Charge and Shape in Nanobody Recognition of a DUF2188 Protein

A surface that mixes charged and aromatic groups poses a double problem for a binder. Its rings need close nonpolar contact, while its charges need partners or continued access to water. The DUF2188 domain-containing protein from Amycolatopsis presents such a site, with histidine, tyrosine and arginine lying among acidic residues on its strands and loops.

Target sequence: MAEGDVHTYYEDGLWKNRVEGGRRASNTSPRRVDAVLAGRQIARKRRVGHFVHTPEGEVETERDFRPRRTER

Starting nanobody sequence: DVQLVESGGGLVQAGGSLRVSCAASGRTLRIHIVGWFRQAPGKEREFVAAIRALFGDTYYADSVKGRFTISRDSAKNTVYLQMNSLKPEDTAVYYCAALNSILKKGLRNPDNYNYWGQGTQVTVSS

Backbone model:
């Protein structure tokens, strides 16, 4: 599964969501809470990870929406 | 920790081409930006090129635009700098460096980089 995880980060005055390997942001917002919510929805629909970055650009939080493999 | 190893340096005539490589190993999952810097004797280390590894965005110093191309391979642990139309003023030790931050702000500033290779010499003769 080579799906790129979703990253929410602050750059150029806007909070952005971008999929790994994507050439441009999937969406942007002036408010962090809106961008985080949008990024979570994208990651949930795609069943991938969601990373939220600090204003300094380092990873702050991670959520994983990949299907969990249960014990047999 | 991350370890960076440059290779591919050498002697080349002006107008020629050379490709240098930066192989990353160790805890590379948090490496978001890989940059190339160079330092000629008696000069400060200067920015050459960078790539946002997860996204593929590229950035170049004005002095190398149109001549140099930064890229990464499909394995995502090696970054290349293809240097074409080389000039004597391109002579320097070339260093690769890595950043934990995903942000392009400050990627041209060597002081922001977390990890450094030991460098590879590139010499361009007349």
């Amino acid at each position: 599964m080579a799906e790129g995880d979703v990253h929410t980060y602050y750059e150029d005055g806007l909070w952005k969501n971008r999929v790994e390997g994507g050439r441009r942001a999937s969406n942007t917002s002036p408010r962090r809470v809106d961008a985080v919510l949008a990024g979570r929805q994208i990651a949930r629909k795609r069943r991938v990870g969601h990373f939220v970055h600090t204003p300094e650009g380092e990873v702050e939080t991670e959520r994983d929406f990949r299907p969990r493999r249960t014990e047999r | 920790d991350v370890q960076l190893v440059e290779s591919g340096g050498g002697l080349v005539q002006a107008g020629g081409s050379l490709r240098v490589s930066c192989a990353a190993s160790g805890r590379t999952l948090r490496i978001h930006i890989v940059g190339w810097f160079r330092q000629a004797p008696g000069k400060e280390r200067e920015f050459v090129a960078a790539i946002r590894a997860l996204f593929g965005d590229t950035y170049y110093a004005d002095s190398v635009k149109g001549r140099f191309t930064i890229s990464r391979d499909s394995a995502k642990n090696t970054v290349y700098l293809q240097m074409n139309s080389l000039k004597p003023e391109d002579t320097a030790v070339y260093y690769c460096a890595a950043l934990n931050s995903i942000l392009k702000k400050g990627l041209r500033n060597p002081d922001n980089y977390n990890y450094w290779g030991q460098g590879t010499q590139v010499t361009v003769s007349s």

Numbering runs sequentially along each chain and follows no antibody scheme. All structures here are models, and every effect on binding is predicted from them rather than measured.

At the outset, the binder's CDR1 touches target V59 through R30. In CDR2, R52 and D57 form salt bridges with target E11 and R18, while L54 and F55 lie against the strands. CDR3 follows the target loop from E56 to E58 and reaches across to Y9, E11 and D12. Each candidate is made from the best design so far, the incumbent, and compared with it.

Candidate 1. H to F at position 32, with A to R at position 53, scores above the starting design. In CDR1, H32 only grazes target H53 and V59, whereas F32 rests against both. Position 53, in CDR2, makes no consistent contact as either residue. A larger, less polar ring plausibly suits this patch, but neither mutation is tested alone, so they share the credit. Both enter the incumbent.

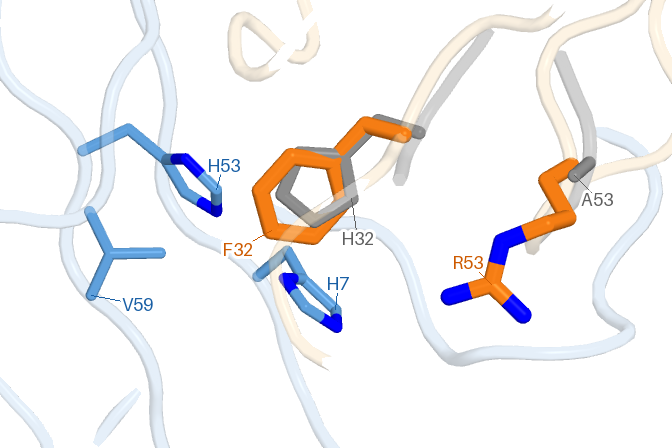
H to F at position 32 and A to R at position 53 near target H7, H53 and V59, with old side chains gray, new ones orange and target residues blue. Throughout, dashed lines are the polar contacts of just the one model drawn; only those that persist from model to model count as bonds in the text.

Candidate 2. L to F at position 54, with K to T at position 104, scores level with the incumbent. F54 keeps the leucine's contacts with target M1 and E20 and its backbone hydrogen bond to G21. In CDR3, T104 gives up the lysine's salt bridge to target D12 and hydrogen bond to E11, which it now only brushes. Binder F32 gains target H7, and binder L103 loses Y9. Gains and losses may cancel, and neither mutation is kept.

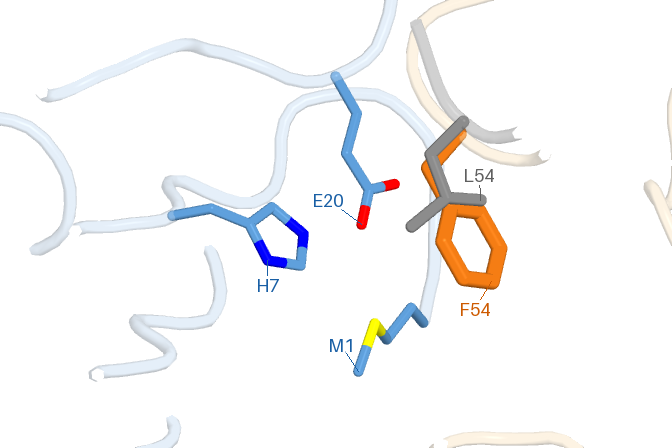
L to F at position 54, with target M1, H7 and E20.

Candidate 3. F to W at position 55, with I to S at position 102, scores far below the incumbent. F55 lies across target H7, Y9, R18 and E20, while I102 meets H7, Y9, H53 and G57. The mutant cannot be placed reliably on the target. Enlarging one side chain while making the other small and polar may spoil their shared fit over H7 and Y9, though either could be responsible.

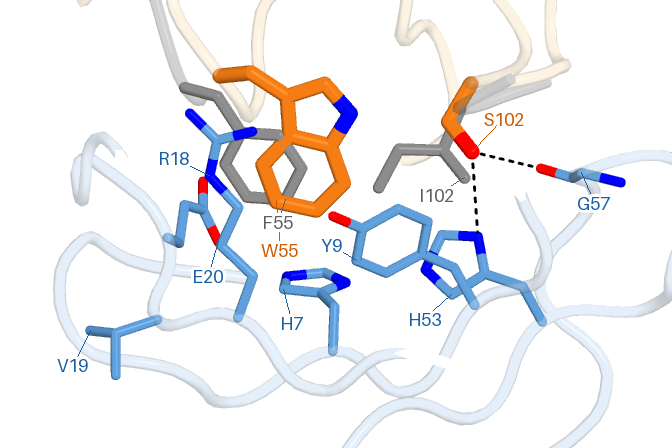
F to W at position 55 and I to S at position 102, with target H7, Y9, R18, E20 and H53.

Candidate 4. L to D at position 29 is expected to reduce affinity. This CDR1 leucine has only a glancing contact with target M1, and the aspartate puts a negative charge near E62. The binder moves, losing the R52 salt bridge to target E11 and the L54 hydrogen bond to G21, although binder R53 finds E20. Repulsion may contribute, as may the loss of a nonpolar residue that supports the loop.

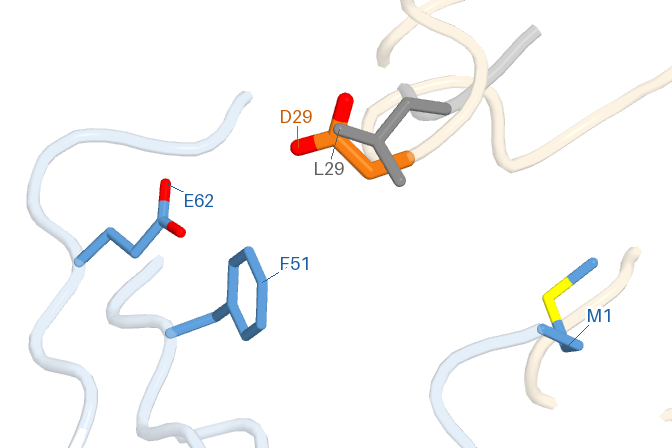
L to D at position 29, with target M1, F51 and E62.

Candidate 5. With R to K at position 52, predicted affinity falls sharply. R52 pairs with target E11 despite the nearby positive charge of R18, while the lysine variant yields no trustworthy binding geometry. Since the charge is unchanged, arginine's longer reach and flat, hydrogen-bonding guanidinium group probably matter.

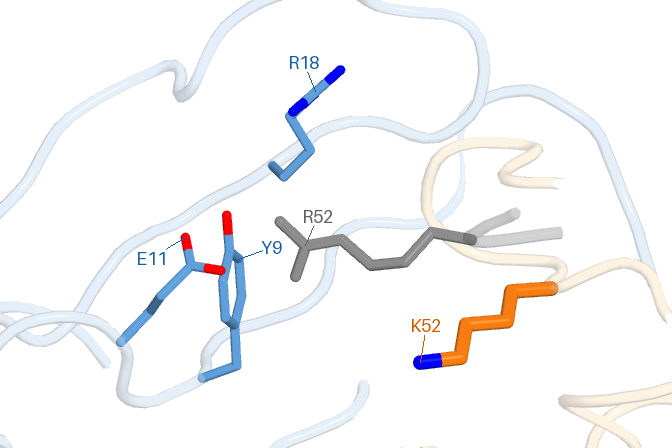
R to K at position 52, with target Y9, E11 and R18.

Candidate 6. N to R at position 100 is expected to enhance affinity. The CDR3 asparagine already lies against target E58, and arginine preserves that contact while adding a salt bridge. Giving a neighboring carboxylate a charged partner is the likely benefit. This candidate becomes the incumbent.

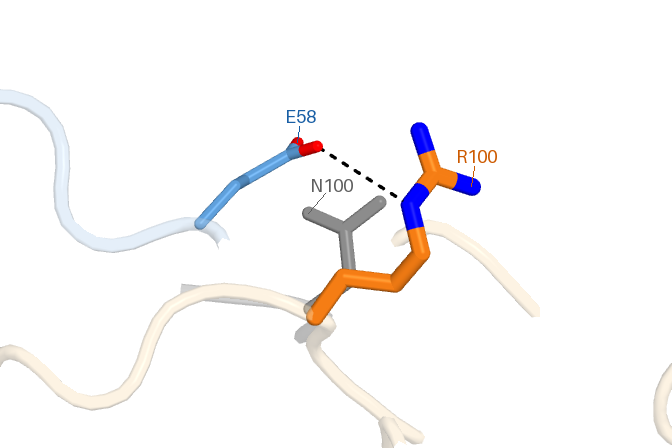
N to R at position 100, with target E58.

Candidate 7. L to D at position 29, now alongside R100, scores below the incumbent. Neither residue consistently touches the target here, so direct repulsion is an incomplete explanation. The changes appear in CDR2, where F55 loses target H7 and E20, L54 gains H7 and a hydrogen bond to R18, and R53 pairs with E20. The leucine may act indirectly, by keeping the loops in shape.

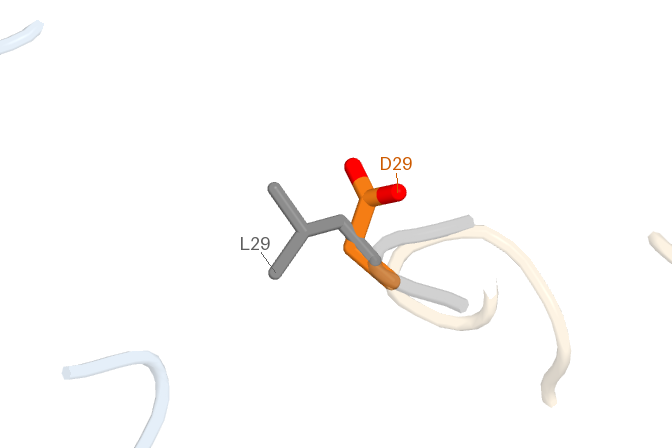
L to D at position 29, with no target residue near enough to draw.

Candidate 8. Combining L to D at position 29 with R to K at position 52 is expected to reduce affinity greatly. D29 approaches the like charge of target E62, and K52 only skims E11, leaving the salt bridge unmade. Binder F55 comes away from target H7, Y9 and E20. New contacts from R53 and L54 apparently cannot compensate, and neither mutation rescues the other.

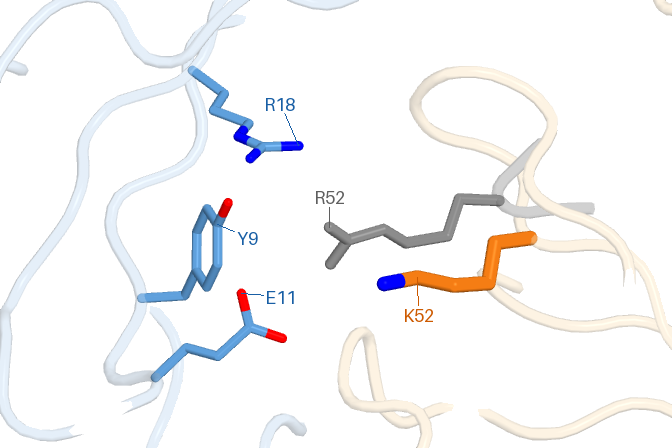
R to K at position 52, with target Y9, E11 and R18.

Candidate 9. R to A at position 52, with F to K at position 55, falls far below the incumbent in score. No dependable complex emerges. Alanine cannot reproduce the salt bridge to target E11, and lysine replaces the ring covering H7 and Y9 with a charge that could repel R18. Both are plausible costs, but this pairing cannot separate them.

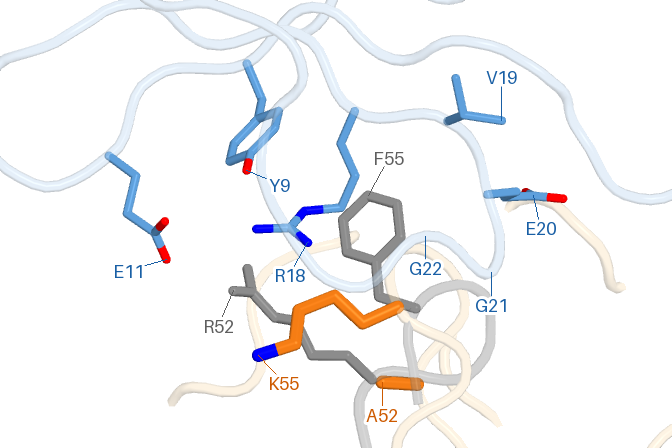
R to A at position 52 and F to K at position 55, with target Y9, E11, R18 and E20.

Candidate 10. R to K at position 52, alone in the R100 background, scores far below the incumbent. The lysine has no lasting target contact, and binder F55 exchanges target H7, Y9 and E20 for G22. R53 and L54 gain the same partners as in candidate 8, target E20 and H7. The bridge from R52 to E11 may therefore help hold the neighboring ring in place.

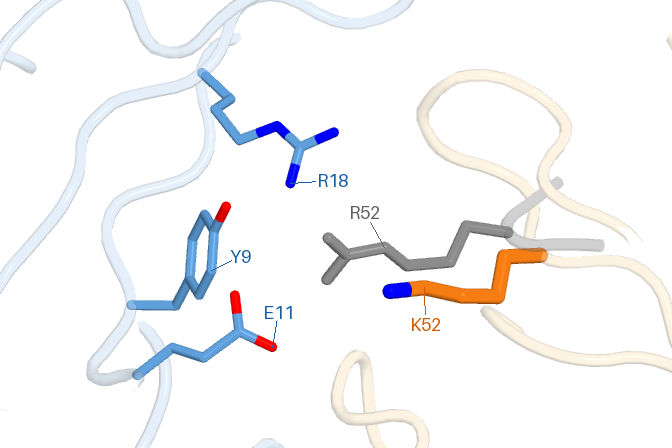
R to K at position 52, with target Y9, E11 and R18.

Candidate 11. A large reduction in affinity is predicted for R to S at position 30. In the incumbent, this CDR1 arginine lies against target V59 and forms a salt bridge with E62, and serine does neither. The binder settles differently, with R52 parting from target E11 and F55 from H7. A long side chain here seems to steady the whole interface from one edge.

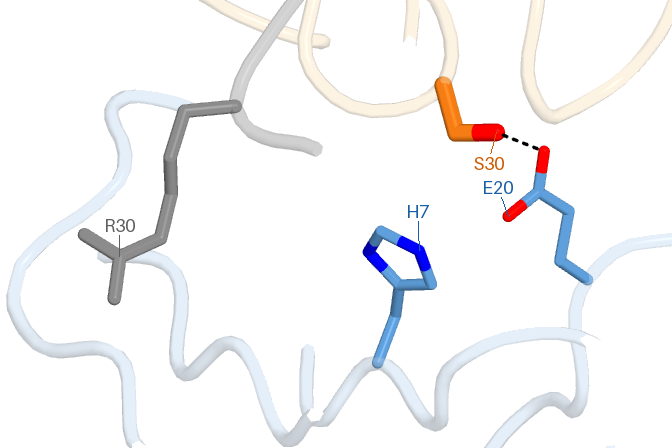
R to S at position 30, with the old binder laid onto the new pose and target H7 and E20 drawn.

Candidate 12. F to Y at position 32 leaves the score essentially unchanged. Tyrosine keeps target H53 and V59 but lacks the H7 contact that phenylalanine makes in the incumbent. The ring appears to do the useful work, with no evident return from the hydroxyl. F32 stays.

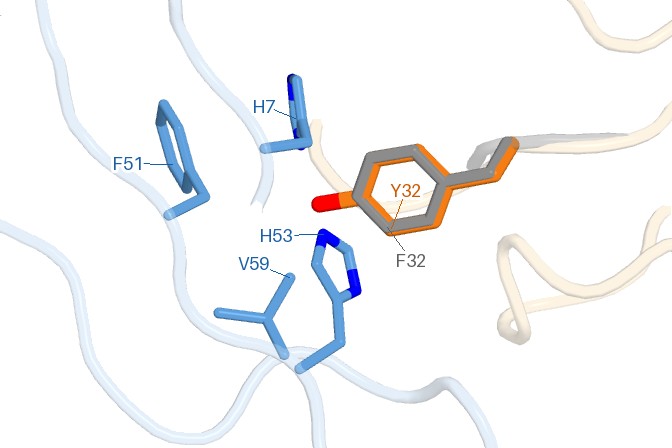
F to Y at position 32, with target H7, F51, H53 and V59.

Candidate 13. D to E at position 57 scores on a par with the incumbent. The longer acid loses the salt bridge to target R18, and binder F55 loses H7 and Y9. Meanwhile binder L54 reaches Y9, R53 pairs with E20, and R52 no longer sits near the like charge of R18. These changes may offset one another, though similar F55 losses accompany lower scores elsewhere. D57 is retained.

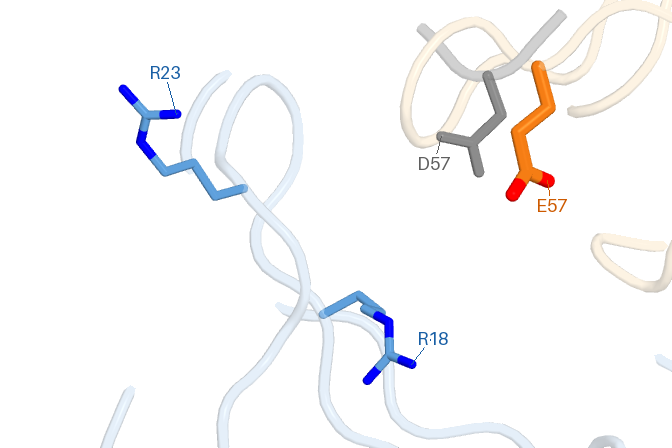
D to E at position 57, with target R18 and R23.

Candidate 14. For R to K at position 100, little change in affinity is expected. Both residues lie along target E58 and form a salt bridge with it. Unlike position 52, this position seems satisfied by either long, positive side chain. The incumbent keeps arginine.

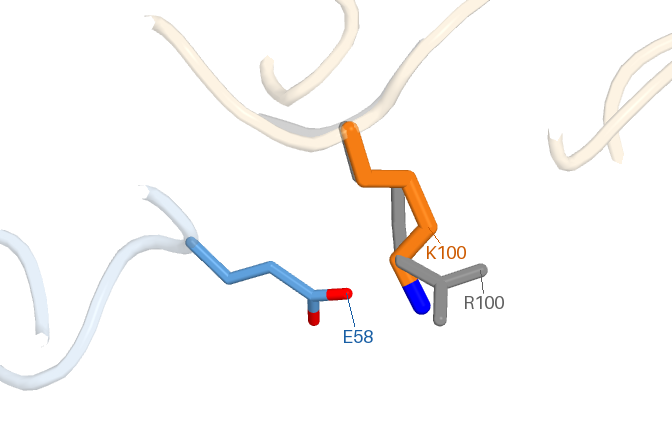
R to K at position 100, with target E58.

Candidate 15. L to V at position 54 scores above the incumbent. Both residues touch target E20 and make the backbone hydrogen bond to G21, so the contacts do not explain the gain. Valine is carried forward.

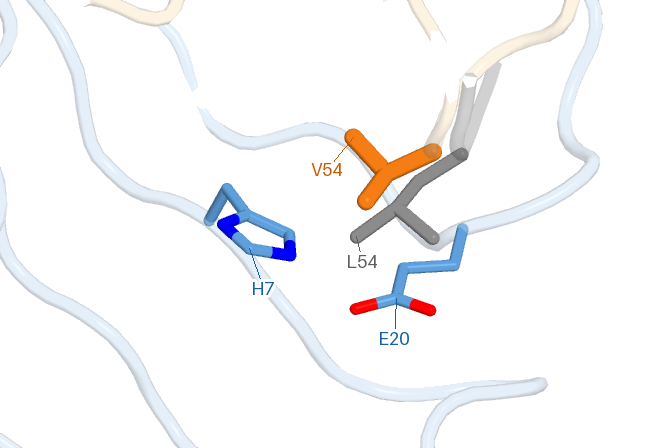
L to V at position 54, with target H7 and E20.

Candidate 16. I to E at position 102 is expected to reduce affinity severely. Glutamate retains target H53 and the backbone hydrogen bond to G57, but loses the close fit against H7, Y9 and G57. Binder F32, F55 and R100 also lose contacts, although K104 gains a salt bridge to target E11. A carboxylate is probably costly to strip of water on this aromatic patch, with acidic target residues nearby.

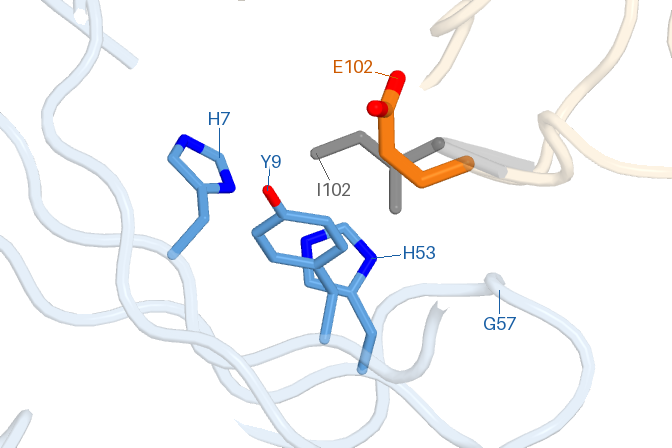
I to E at position 102, with target H7, Y9, H53 and G57.

Candidate 17. V to Y at position 54 scores about even with the incumbent. The contact with target E20 and the backbone bond to G21 both persist. Tolerance of so large a ring argues against small size as the reason for valine's advantage over leucine. V54 remains.

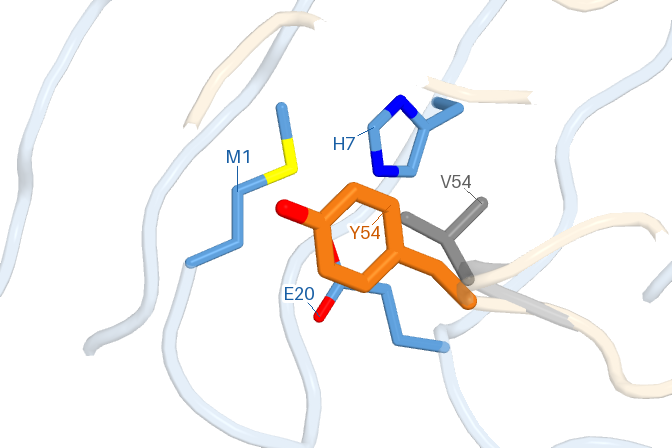
V to Y at position 54, with target M1, H7 and E20.

Candidate 18. R to Y at position 30 is expected to leave affinity much as it is. Tyrosine keeps target V59, adds F51 and replaces the salt bridge to E62 with a hydrogen bond. Taken with the serine result, this suggests that reach and a polar tip count for more than charge. R30 is kept.

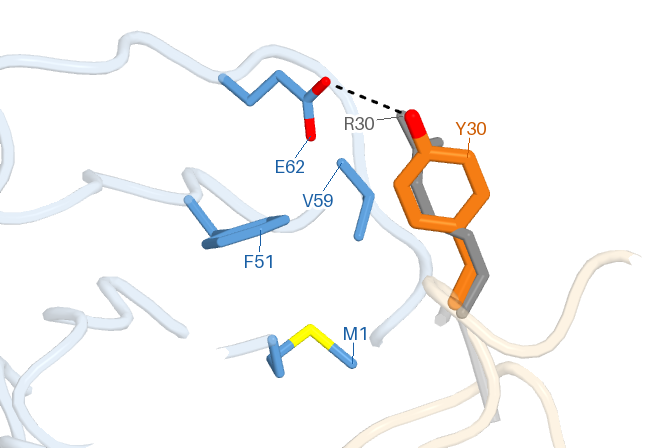
R to Y at position 30, with target M1, F51, V59 and E62.

The best design overall is candidate 15, which carries H to F at position 32, A to R at 53, L to V at 54 and N to R at 100. It scores far above the starting nanobody, and its interface is modelled with confidence.

Final nanobody sequence: DVQLVESGGGLVQAGGSLRVSCAASGRTLRIFIVGWFRQAPGKEREFVAAIRRVFGDTYYADSVKGRFTISRDSAKNTVYLQMNSLKPEDTAVYYCAALRSILKKGLRNPDNYNYWGQGTQVTVSS

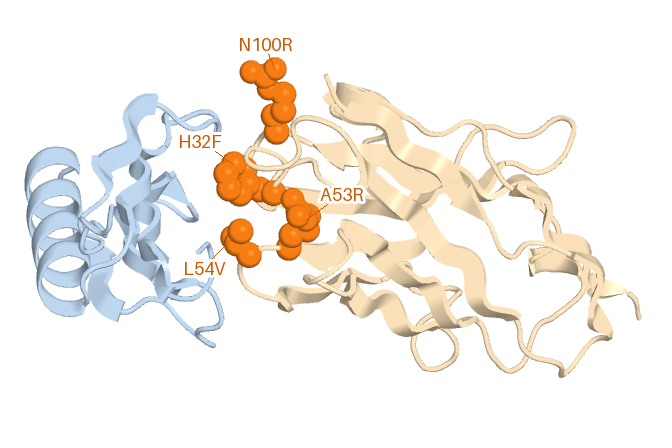
The whole final complex, with the target pale blue, the binder pale orange and side chains that differ from the start as orange spheres.

The predictions favor a nonpolar center bordered by well-placed polar groups. Binder F55 and I102 cover target H7 and Y9, and an aromatic ring at position 32, either F or Y, extends the cover over H53 and V59. The evidence is direct for I102 but less certain for F55, which is only mutated in pairs. Backbone hydrogen bonds from positions 54 and 102 to target G21 and G57 secure the loops, with V or Y serving similarly at 54.

Around this center, each target acid has its own preference. E11 favors arginine specifically at binder position 52, E58 accepts arginine or lysine at 100, and E62 accepts arginine or tyrosine at 30, where the side chain also covers V59. The salt bridges from binder D57 and K104 appear more negotiable. The predictions argue against an acid at position 102, aspartate in place of leucine at 29, a short side chain at 30, and lysine as a substitute for R52.